# Editing an antibody against a GntR family regulator

A helix running into a loop poses an awkward chemical problem: charges of both signs, small nonpolar patches and exposed backbone lie side by side, and any polar group a binder buries needs a partner to replace water. An antibody Fv faced such a site on a GntR family transcriptional regulator from Streptomycetaceae.

Target sequence: MSVRADDPRPPKVQVAAILRDEITSGGIAPGQRLDSVRALALRFGIASQTVTSALKILIEEGVIRSVPNRGYFVQSPTDDPQGSSEYQAIVKRLDEVSEAVRLLTDRVADLEGTVRRDGK

Starting antibody: VH: QVQLQQPGAELVKPGASVKLSCKASGYTFTSYHMNWVKQRPGQGLEWIGNISPASGDTHYNEKFKNKATLTVDTSSSTAYMQLSSLTSDDSAVYYCANYLGNKAYWGQGTLVTVSA VL: DIVMTQAAPSVPVTPGESVSISCRSSKSLLYLLGINLLYWFLQRPGQSPQLLIYRASDRGSGVPDRFSGSGSGTAFTLRISRVEAEDVGVYYCLQSLQLPLTFGAGTKLELK

A model of the two together, with the target as the first chain:
């Protein structure tokens, strides 16, 4: 459960993706409070600033919301469904493209380990 | 290896309290909510509540709000559920569980028998 | 509270057949990113529940591909192709959209 060196995405994007997957898998119910920035930093073994940057991504996506003096909460379906839905669809597409790029990078590395016949 | 270890059985008297344990291993205890689930003999599953080990935040099913108290001891990676004022209706198997994306881990359950 | 309804308390099946188990919710389970916050669990006799499906359609780790989930919103189906003797047990749906988390009453799969 950590930032991976073989993932081309920035650490903040990787952490946001992990948390997004946990939320969308039902690990933290809508309306529940996320662990603190400090606790998340310890969990992922990263700087608190990187965690804050990851949470900002999730806020922009409408997956979580910040409540002053209370922390970060998993977004309820009734909080901002239209904006969240469209933005989340775009983010999902970007994640899919990033994964495809990673897989292609691995295949190119494999092909470079064997002599390429036609230069494609 | 993720494991949630629960004692197999508890025999208790009506009116007493019991504190059930769920010892976690094989993952970072503070990273995931711990859920508690009741199952009466031959019956279905009921969610009692959950607790965040990192913050101590609890959420209870209203049905169990005056029956169950959830706590954690992070130094021993152990979650606890105390059941109070026991009656025969409390006789059941009680599970601890957490859900980690494409995996779910359940304890083996503790059979609580409330008998005079 | 969200009420989860599994209309069939039991379903008899012959080994090798396919079967479908239904679950309905009193409120849409559709969440952000077009996903549904619904689980399927199997509890074999004498065992703890085990995860089969999460997000209505994604198989849990190590779950055979003869298990598949479908549906969205308020109606969901677990399909078991080529039923085997080890599939005997009680199947539960669980919603995680809203606290309290709620289970369906269960559907018992019985070999005949």
């Amino acid at each position: 459960m950590s930032v991976r060196a073989d993932d081309p995405r920035p650490p903040k994007v990787q952490v946001a993706a992990i948390l997004r997957d946990e939320i969308t898998s039902g690990g933290i119910a809508p309306g529940q409070r996320l662990d603190s920035v400090r606790a998340l930093a310890l969990r992922f073994g990263i700087a608190s600033q990187t965690v804050t940057s990851a949470l900002k991504i999730l806020i922009e996506e409408g997956v979580i919301r910040s409540v002053p003096n209370r922390g970060y909460f998993v977004q309820s379906p009734t909080d901002d469904p239209q904006g969240s839905s469209e933005y989340q669809a775009i983010v999902k597409r970007l994640d899919e493209v990033s994964e495809a790029v990673r897989l292609l990078t691995d295949r190119v590395a494999d092909l470079e380990g064997t002599v390429r016949r036609d230069g494609k | 290896q993720v494991q949630l270890q629960q004692p197999g059985a508890e025999l208790v008297k009506p009116g007493a309290s019991v504190k059930l344990s769920c010892k976690a291993s094989g993952y970072t205890f503070t990273s995931y909510h711990m859920n508690w689930v009741k199952q009466r003999p031959g019956q279905g599953l009921e969610w009692i509540g959950n607790i965040s080990p990192a913050s101590g935040d609890t959420h209870y099913n209203e049905k169990f709000k005056n029956k169950a108290t959830l706590t954690v001891d992070t130094s021993s990676s152990t979650a606890y559920m105390q059941l109070s004022s026991l009656t025969s209706d409390d006789s059941a198997v009680y599970y601890c569980a957490n859900y980690l994306g494409n995996k779910a881990y359940w304890g083996q359950g503790t059979l609580v028998t409330v008998s005079a | 509270d969200i009420v989860m309804t599994q209309a069939a308390p039991s379903v008899p099946v012959t080994p090798g057949e396919s079967v479908s188990i239904s679950c309905r919710s009193s409120k849409s389970l559709l969440y952000l990113l077009g996903i549904n916050l619904l689980y399927w669990f199997l509890q074999r006799p004498g065992q703890s529940p085990q995860l089969l499906i999460y997000r209505a359609s994604d198989r849990g780790s190590g779950v055979p591909d003869r298990f598949s989930g479908s549906g969205s919103g308020t109606a969901f189906t677990l399909r078991i192709s080529r039923v085997e003797a080890e599939d005997v047990g009680v199947y539960y749906c669980l919603q995680s959209l809203q606290l309290p988390l709620t289970f369906g009453a269960g559907t018992k799969l019985e070999l005949k």

All structures and binding changes here came from a computer model's assessment of each interface, not from measurement. Numbering is sequential along each chain; H: and L: mark the antibody's heavy and light chains, and unprefixed residues belong to the target.

## 1. H:G101S

The H:G101S variant was predicted to bind about as well as the parent sequence. In CDR-H3, glycine had only grazed Ser25, whereas serine's hydroxyl hydrogen-bonded to Asp21. H:Tyr32 also bonded to the Met1 backbone, but H:Asn50 lost its hydrogen bond to Gln32, perhaps offsetting the gains. The edit was not kept.

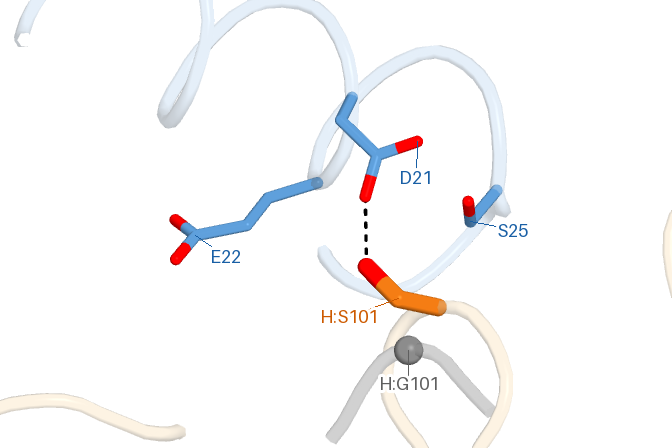
H:G101S near Asp21, Glu22 and Ser25, with the old side chain gray, the new one orange and target residues blue. Throughout, dashed lines are the polar contacts of just the one model drawn; only those that persist from model to model count as bonds in the text.

## 2. L:L37S and L:L97S

Together, L:L37S and L:L97S were predicted to disfavor complex formation. L:Leu37 in CDR-L1 had rested against Thr24 and Pro30, and L:Leu97 in CDR-L3 against Pro77. The serines merely brushed Thr24 and Pro30, respectively, and the binder shifted. Lost nonpolar packing was a plausible cause, and both edits were dropped.

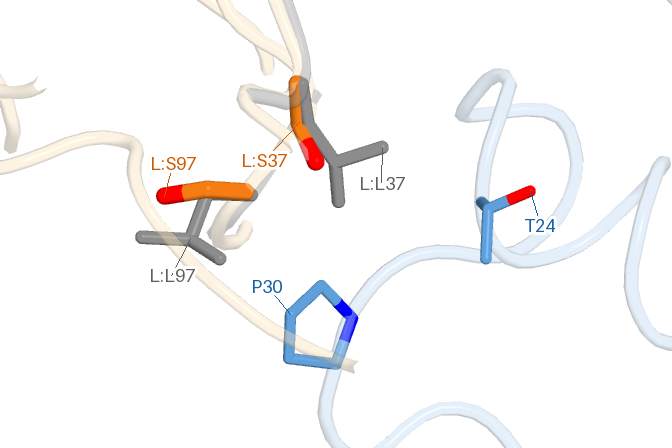
L:L37S and L:L97S near Thr24 and Pro30, with the old binder overlaid on the new pose.

## 3. H:S55A and L:L99E

With H:S55A and L:L99E built in, the binder was expected to be a looser partner. Position H:55 in CDR-H2 hardly met Arg33 either way. In CDR-L3, L:Glu99 traded leucine's packing on Ala29 and Gln32 for a hydrogen bond to Gln32, while H:Asn50 lost its own bond to that residue. The polar contact may have been poor compensation for the packing. Neither edit was retained.

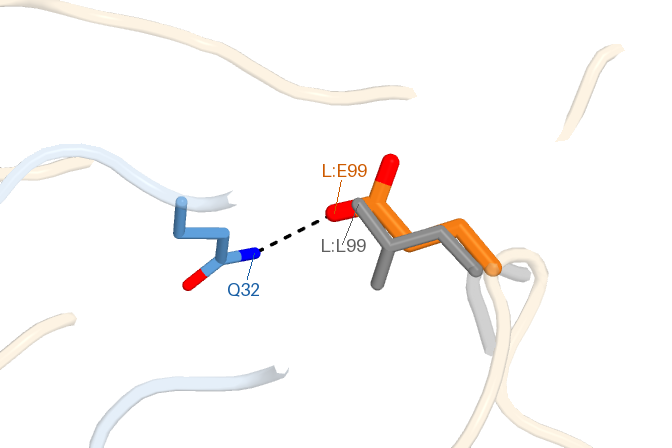
L:L99E beside Gln32, with the old binder overlaid on the new pose.

## 4. H:H33Y and L:L97A

In the variant carrying H:H33Y and L:L97A, predicted binding was roughly preserved. CDR-H1's H:His33 had packed on Ile28; tyrosine instead hydrogen-bonded to the Arg33 backbone. L:Ala97 gave up Pro77 and only skimmed Pro30. The changes may have cancelled, or each mattered little. The parent sequence stayed.

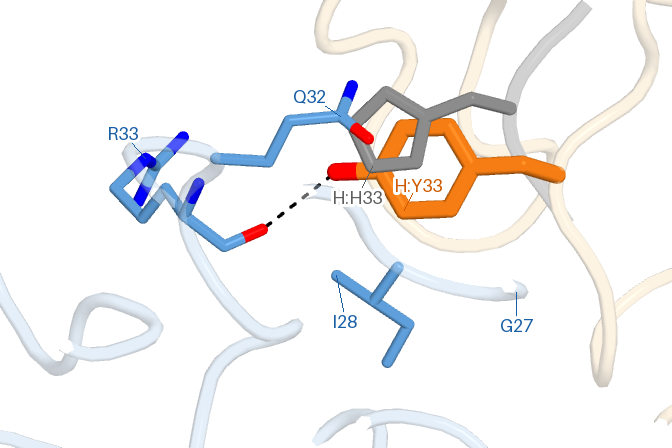
H:H33Y among Gly27, Ile28, Gln32 and Arg33.

## 5. L:Y31M

The L:Y31M variant was a weaker predicted binder than the parent sequence. This CDR-L1 tyrosine had packed against Ile23, Pro30 and Pro77 and hydrogen-bonded to the Gln75 backbone. Methionine made only glancing contacts there. Flexible and lacking a hydroxyl, it apparently could not replace a ring suited to both proline surfaces and backbone. Tyrosine was kept.

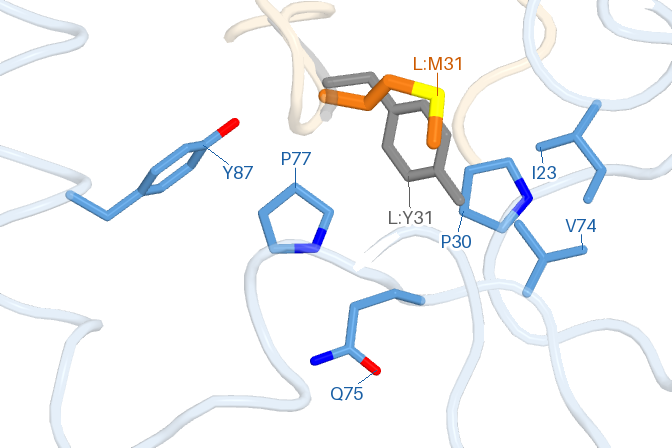
L:Y31M near Ile23, Pro30, Gln75 and Pro77, with the old binder overlaid on the new pose.

## 6. L:Y54W and L:L99S

In the model, L:Y54W with L:L99S disfavored complex formation. At framework position L:54, tryptophan lay against Ser25 as tyrosine had. L:Ser99 left Ala29 and Gln32 without finding a steady partner, and the H:Asn50 bond to Gln32 vanished again. Removing L:Leu99 was the suspect shared with variant 3, though neither variant isolated it. Both edits were discarded.

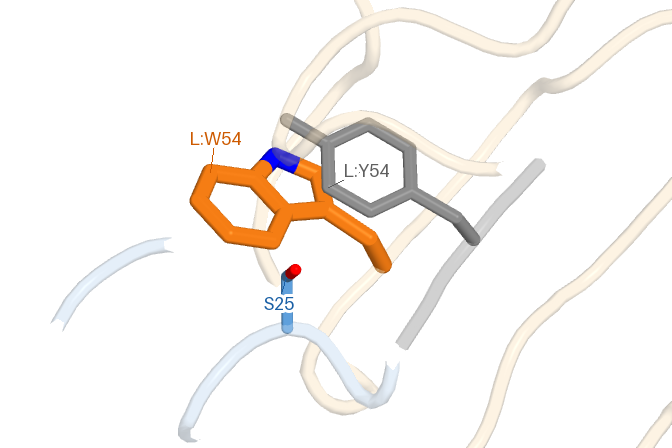
L:Y54W beside Ser25.

## 7. H:H33F and L:Y31E

Introducing H:H33F and L:Y31E gave a far looser predicted partner. The model could not place the binder reliably, so no new contacts could be read. Glutamate put a charge where tyrosine had covered Ile23, Pro30 and Pro77, a plausible penalty, but replacing the histidine against Ile28 could also have contributed. Neither edit went forward.

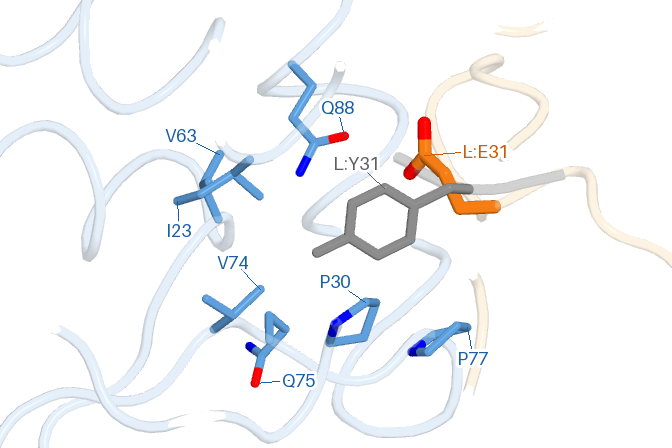
L:Y31E near Ile23, Pro30, Gln75 and Pro77, with the variant overlaid on the earlier pose.

## 8. H:H33R and L:I35T

With H:H33R and L:I35T, computed binding was enhanced. Arginine exchanged histidine's Ile28 contact for packing on Gln32 and a hydrogen bond to the Arg33 backbone. In CDR-L1, threonine kept isoleucine's packing on Thr24 and added a hydrogen bond to its backbone. Both seemed suited to exposed main chain, although their contributions could not be separated. This variant became the parent sequence.

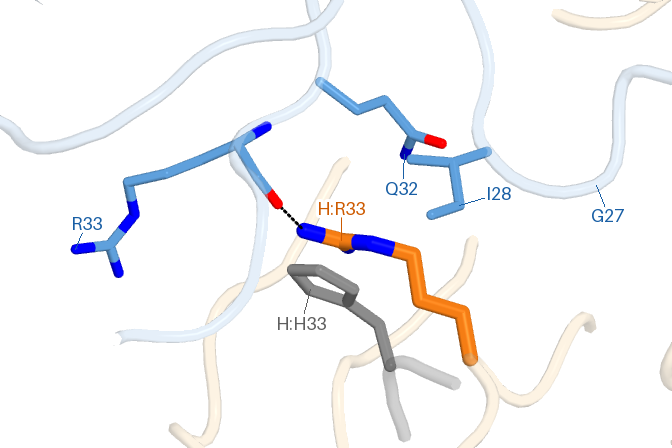
H:H33R among Gly27, Ile28, Gln32 and Arg33.

## 9. H:G101S and L:L37Y

The variant combining H:G101S and L:L37Y was a stronger predicted binder than the parent sequence. H:Ser101 again bonded to Asp21. L:Tyr37 retained leucine's packing on Thr24, Gly26 and Pro30 and added a hydrogen bond to the Ile23 backbone, near the helix's end, where carbonyls often lack partners. L:Tyr31 meanwhile lost its bond to Gln75. Since the serine alone had changed little earlier, tyrosine seemed the likelier contributor. Both edits were carried forward.

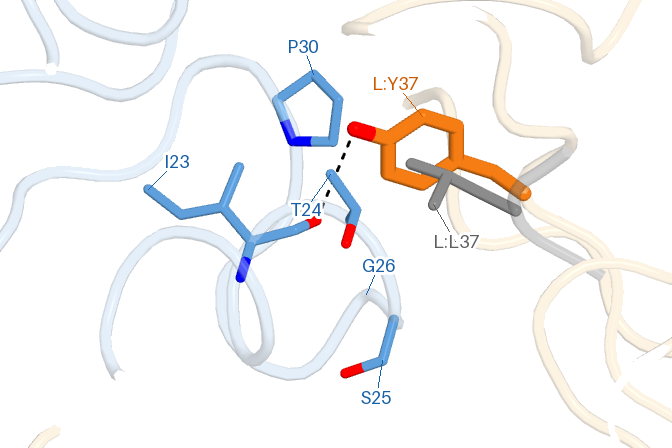
L:L37Y beside Ile23, Thr24, Ser25, Gly26 and Pro30.

## 10. H:N50R

H:N50R was predicted to favor complex formation. In CDR-H2, asparagine had hydrogen-bonded to Gln32; arginine kept that bond and also reached the backbone of Gly26 and Gly27. Its length and multiple donors probably suited this glycine stretch, where no side chains shield the carbonyls. H:Arg33 now packed on Ile28 and formed a salt bridge with Asp35, while H:Ser101 let go of Asp21. The edit joined the parent sequence.

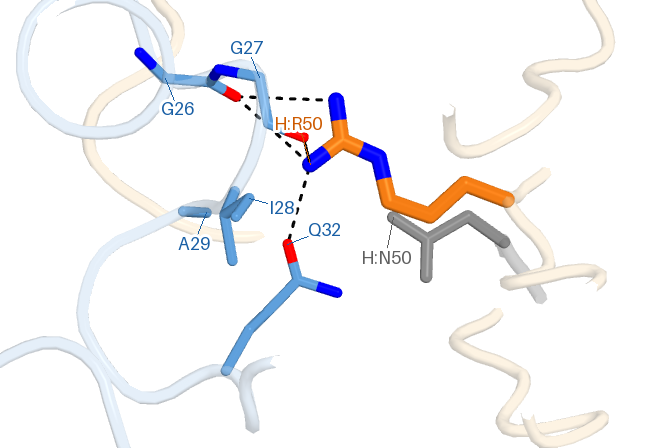
H:N50R beside Gly26, Gly27, Ile28, Ala29 and Gln32.

## 11. H:D57T and L:L97W

Given H:D57T and L:L97W, the binder was expected to hold the target far more loosely. No trustworthy arrangement emerged. Neutral threonine could not reproduce the salt bridge from CDR-H2's H:Asp57 to the target's Arg33, and tryptophan added bulk where leucine had only brushed Pro30. Either could have been responsible, and both were dropped.

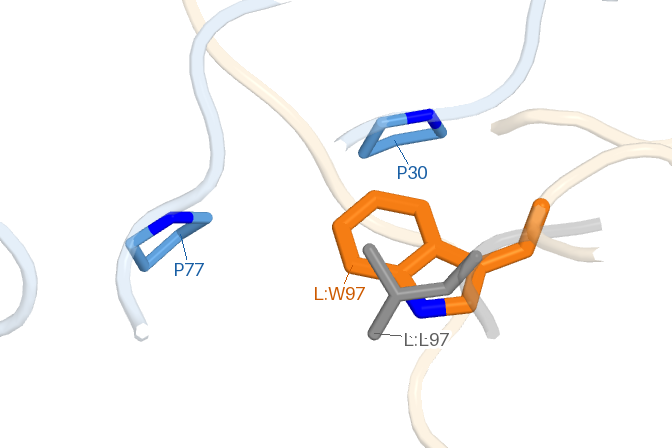
L:L97W near Pro30 and Pro77.

## 12. L:Y37L and L:R55H

With L:Y37L and L:R55H, predicted binding was greatly diminished, and the binder's placement became uncertain. Leucine lacked the hydroxyl that had bonded to the Ile23 backbone. In CDR-L2, the shorter, mostly neutral histidine was unlikely to maintain arginine's salt bridge to Asp21 and hydrogen bond to Thr24. The parent sequence was retained.

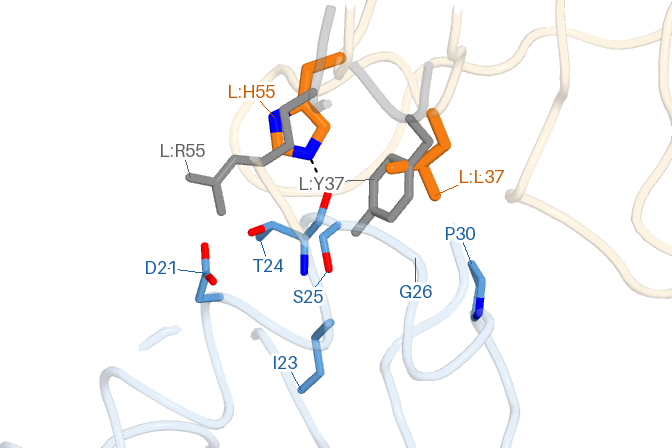
L:Y37L and L:R55H near Asp21, Ile23, Thr24, Ser25 and Pro30.

## 13. H:S52D and L:Y31D

The variant with H:S52D and L:Y31D was a far weaker predicted binder than the parent sequence, with no dependable pose. H:Ser52 in CDR-H2 had hydrogen-bonded to Asp35. L:Tyr31 had by now packed on Pro30 and Pro77 and bonded to Asp80 and the backbone of Gln75 and Ser76. Each edit thus placed a carboxylate near a target aspartate, suggesting repulsion on top of lost contacts. Neither was kept.

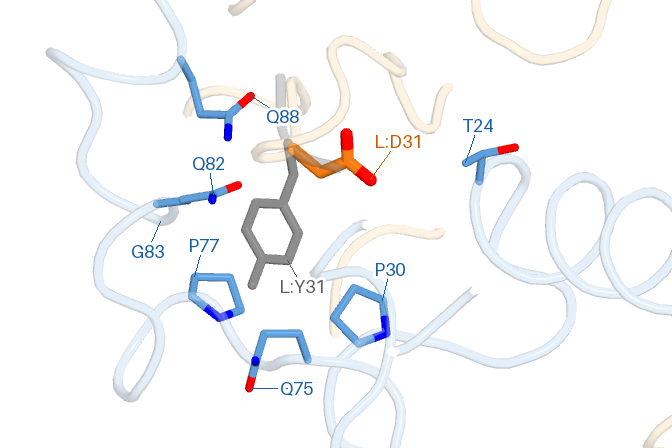
L:Y31D near Pro30, Gln75 and Pro77, with the variant overlaid on the earlier pose.

## 14. L:Y37L

On its own, L:Y37L was predicted to strongly disfavor complex formation. Leucine still packed from Thr24 to Gly26 and on Pro30, but the packing and backbone bond to Ile23 disappeared, as did the H:Arg50 bond to Gly26. Tyrosine therefore appeared to anchor the helix end and support its neighbors. This reversion alone could have explained variant 12, leaving L:Arg55's importance unresolved. The edit was rejected.

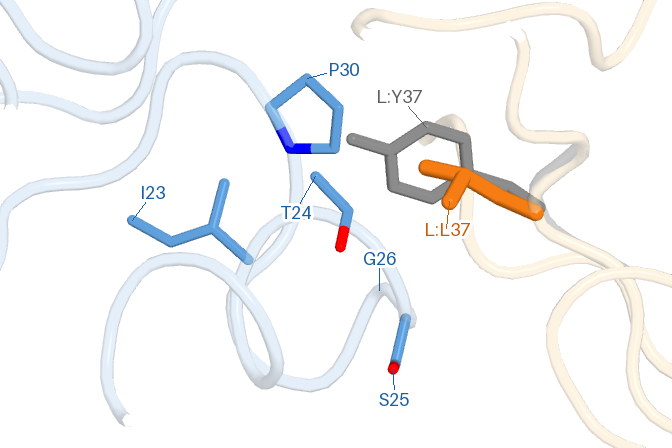
L:Y37L beside Ile23, Thr24, Ser25, Gly26 and Pro30, with the old binder overlaid on the new pose.

## What the predictions favored

The best design was variant 10, carrying H:H33R, H:N50R, H:G101S, L:I35T and L:L37Y. It was predicted to bind far better than the starting antibody, with a confidently modelled interface.

Final antibody: VH: QVQLQQPGAELVKPGASVKLSCKASGYTFTSYRMNWVKQRPGQGLEWIGRISPASGDTHYNEKFKNKATLTVDTSSSTAYMQLSSLTSDDSAVYYCANYLSNKAYWGQGTLVTVSA VL: DIVMTQAAPSVPVTPGESVSISCRSSKSLLYLLGTNYLYWFLQRPGQSPQLLIYRASDRGSGVPDRFSGSGSGTAFTLRISRVEAEDVGVYYCLQSLQLPLTFGAGTKLELK

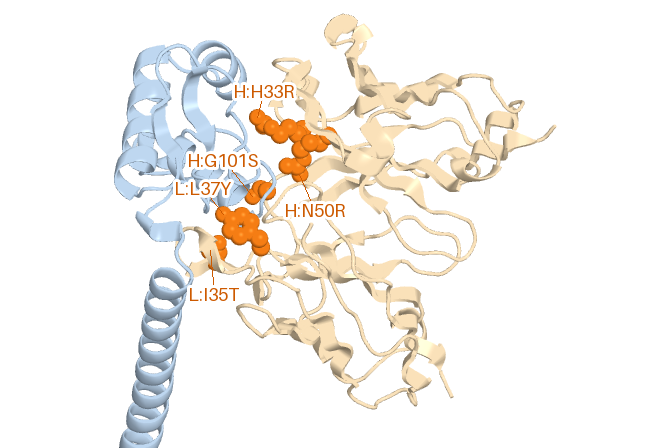
The final complex, with the target pale blue, the binder pale orange and side chains differing from the start as orange spheres.

The predictions favored side chains that packed against this site while hydrogen-bonding to its backbone. Single edits gave the clearest support: tyrosine at L:37 for the helix end at Ile23, tyrosine at L:31 for Pro30 and the Gln75 loop, and arginine at H:50 for Gly26, Gly27 and Gln32. Arginine at H:33 and threonine at L:35 were supported only as a pair, and H:Ser101 showed no clear benefit of its own.

Paired edits more tentatively favored keeping nonpolar L:Leu99 against Ala29, acidic H:Asp57 opposite Arg33 and neutral H:Ser52 beside Asp35. The changes to avoid were replacing either key tyrosine and, less certainly, cutting packing leucines down to serine or placing acids beside the target's aspartates.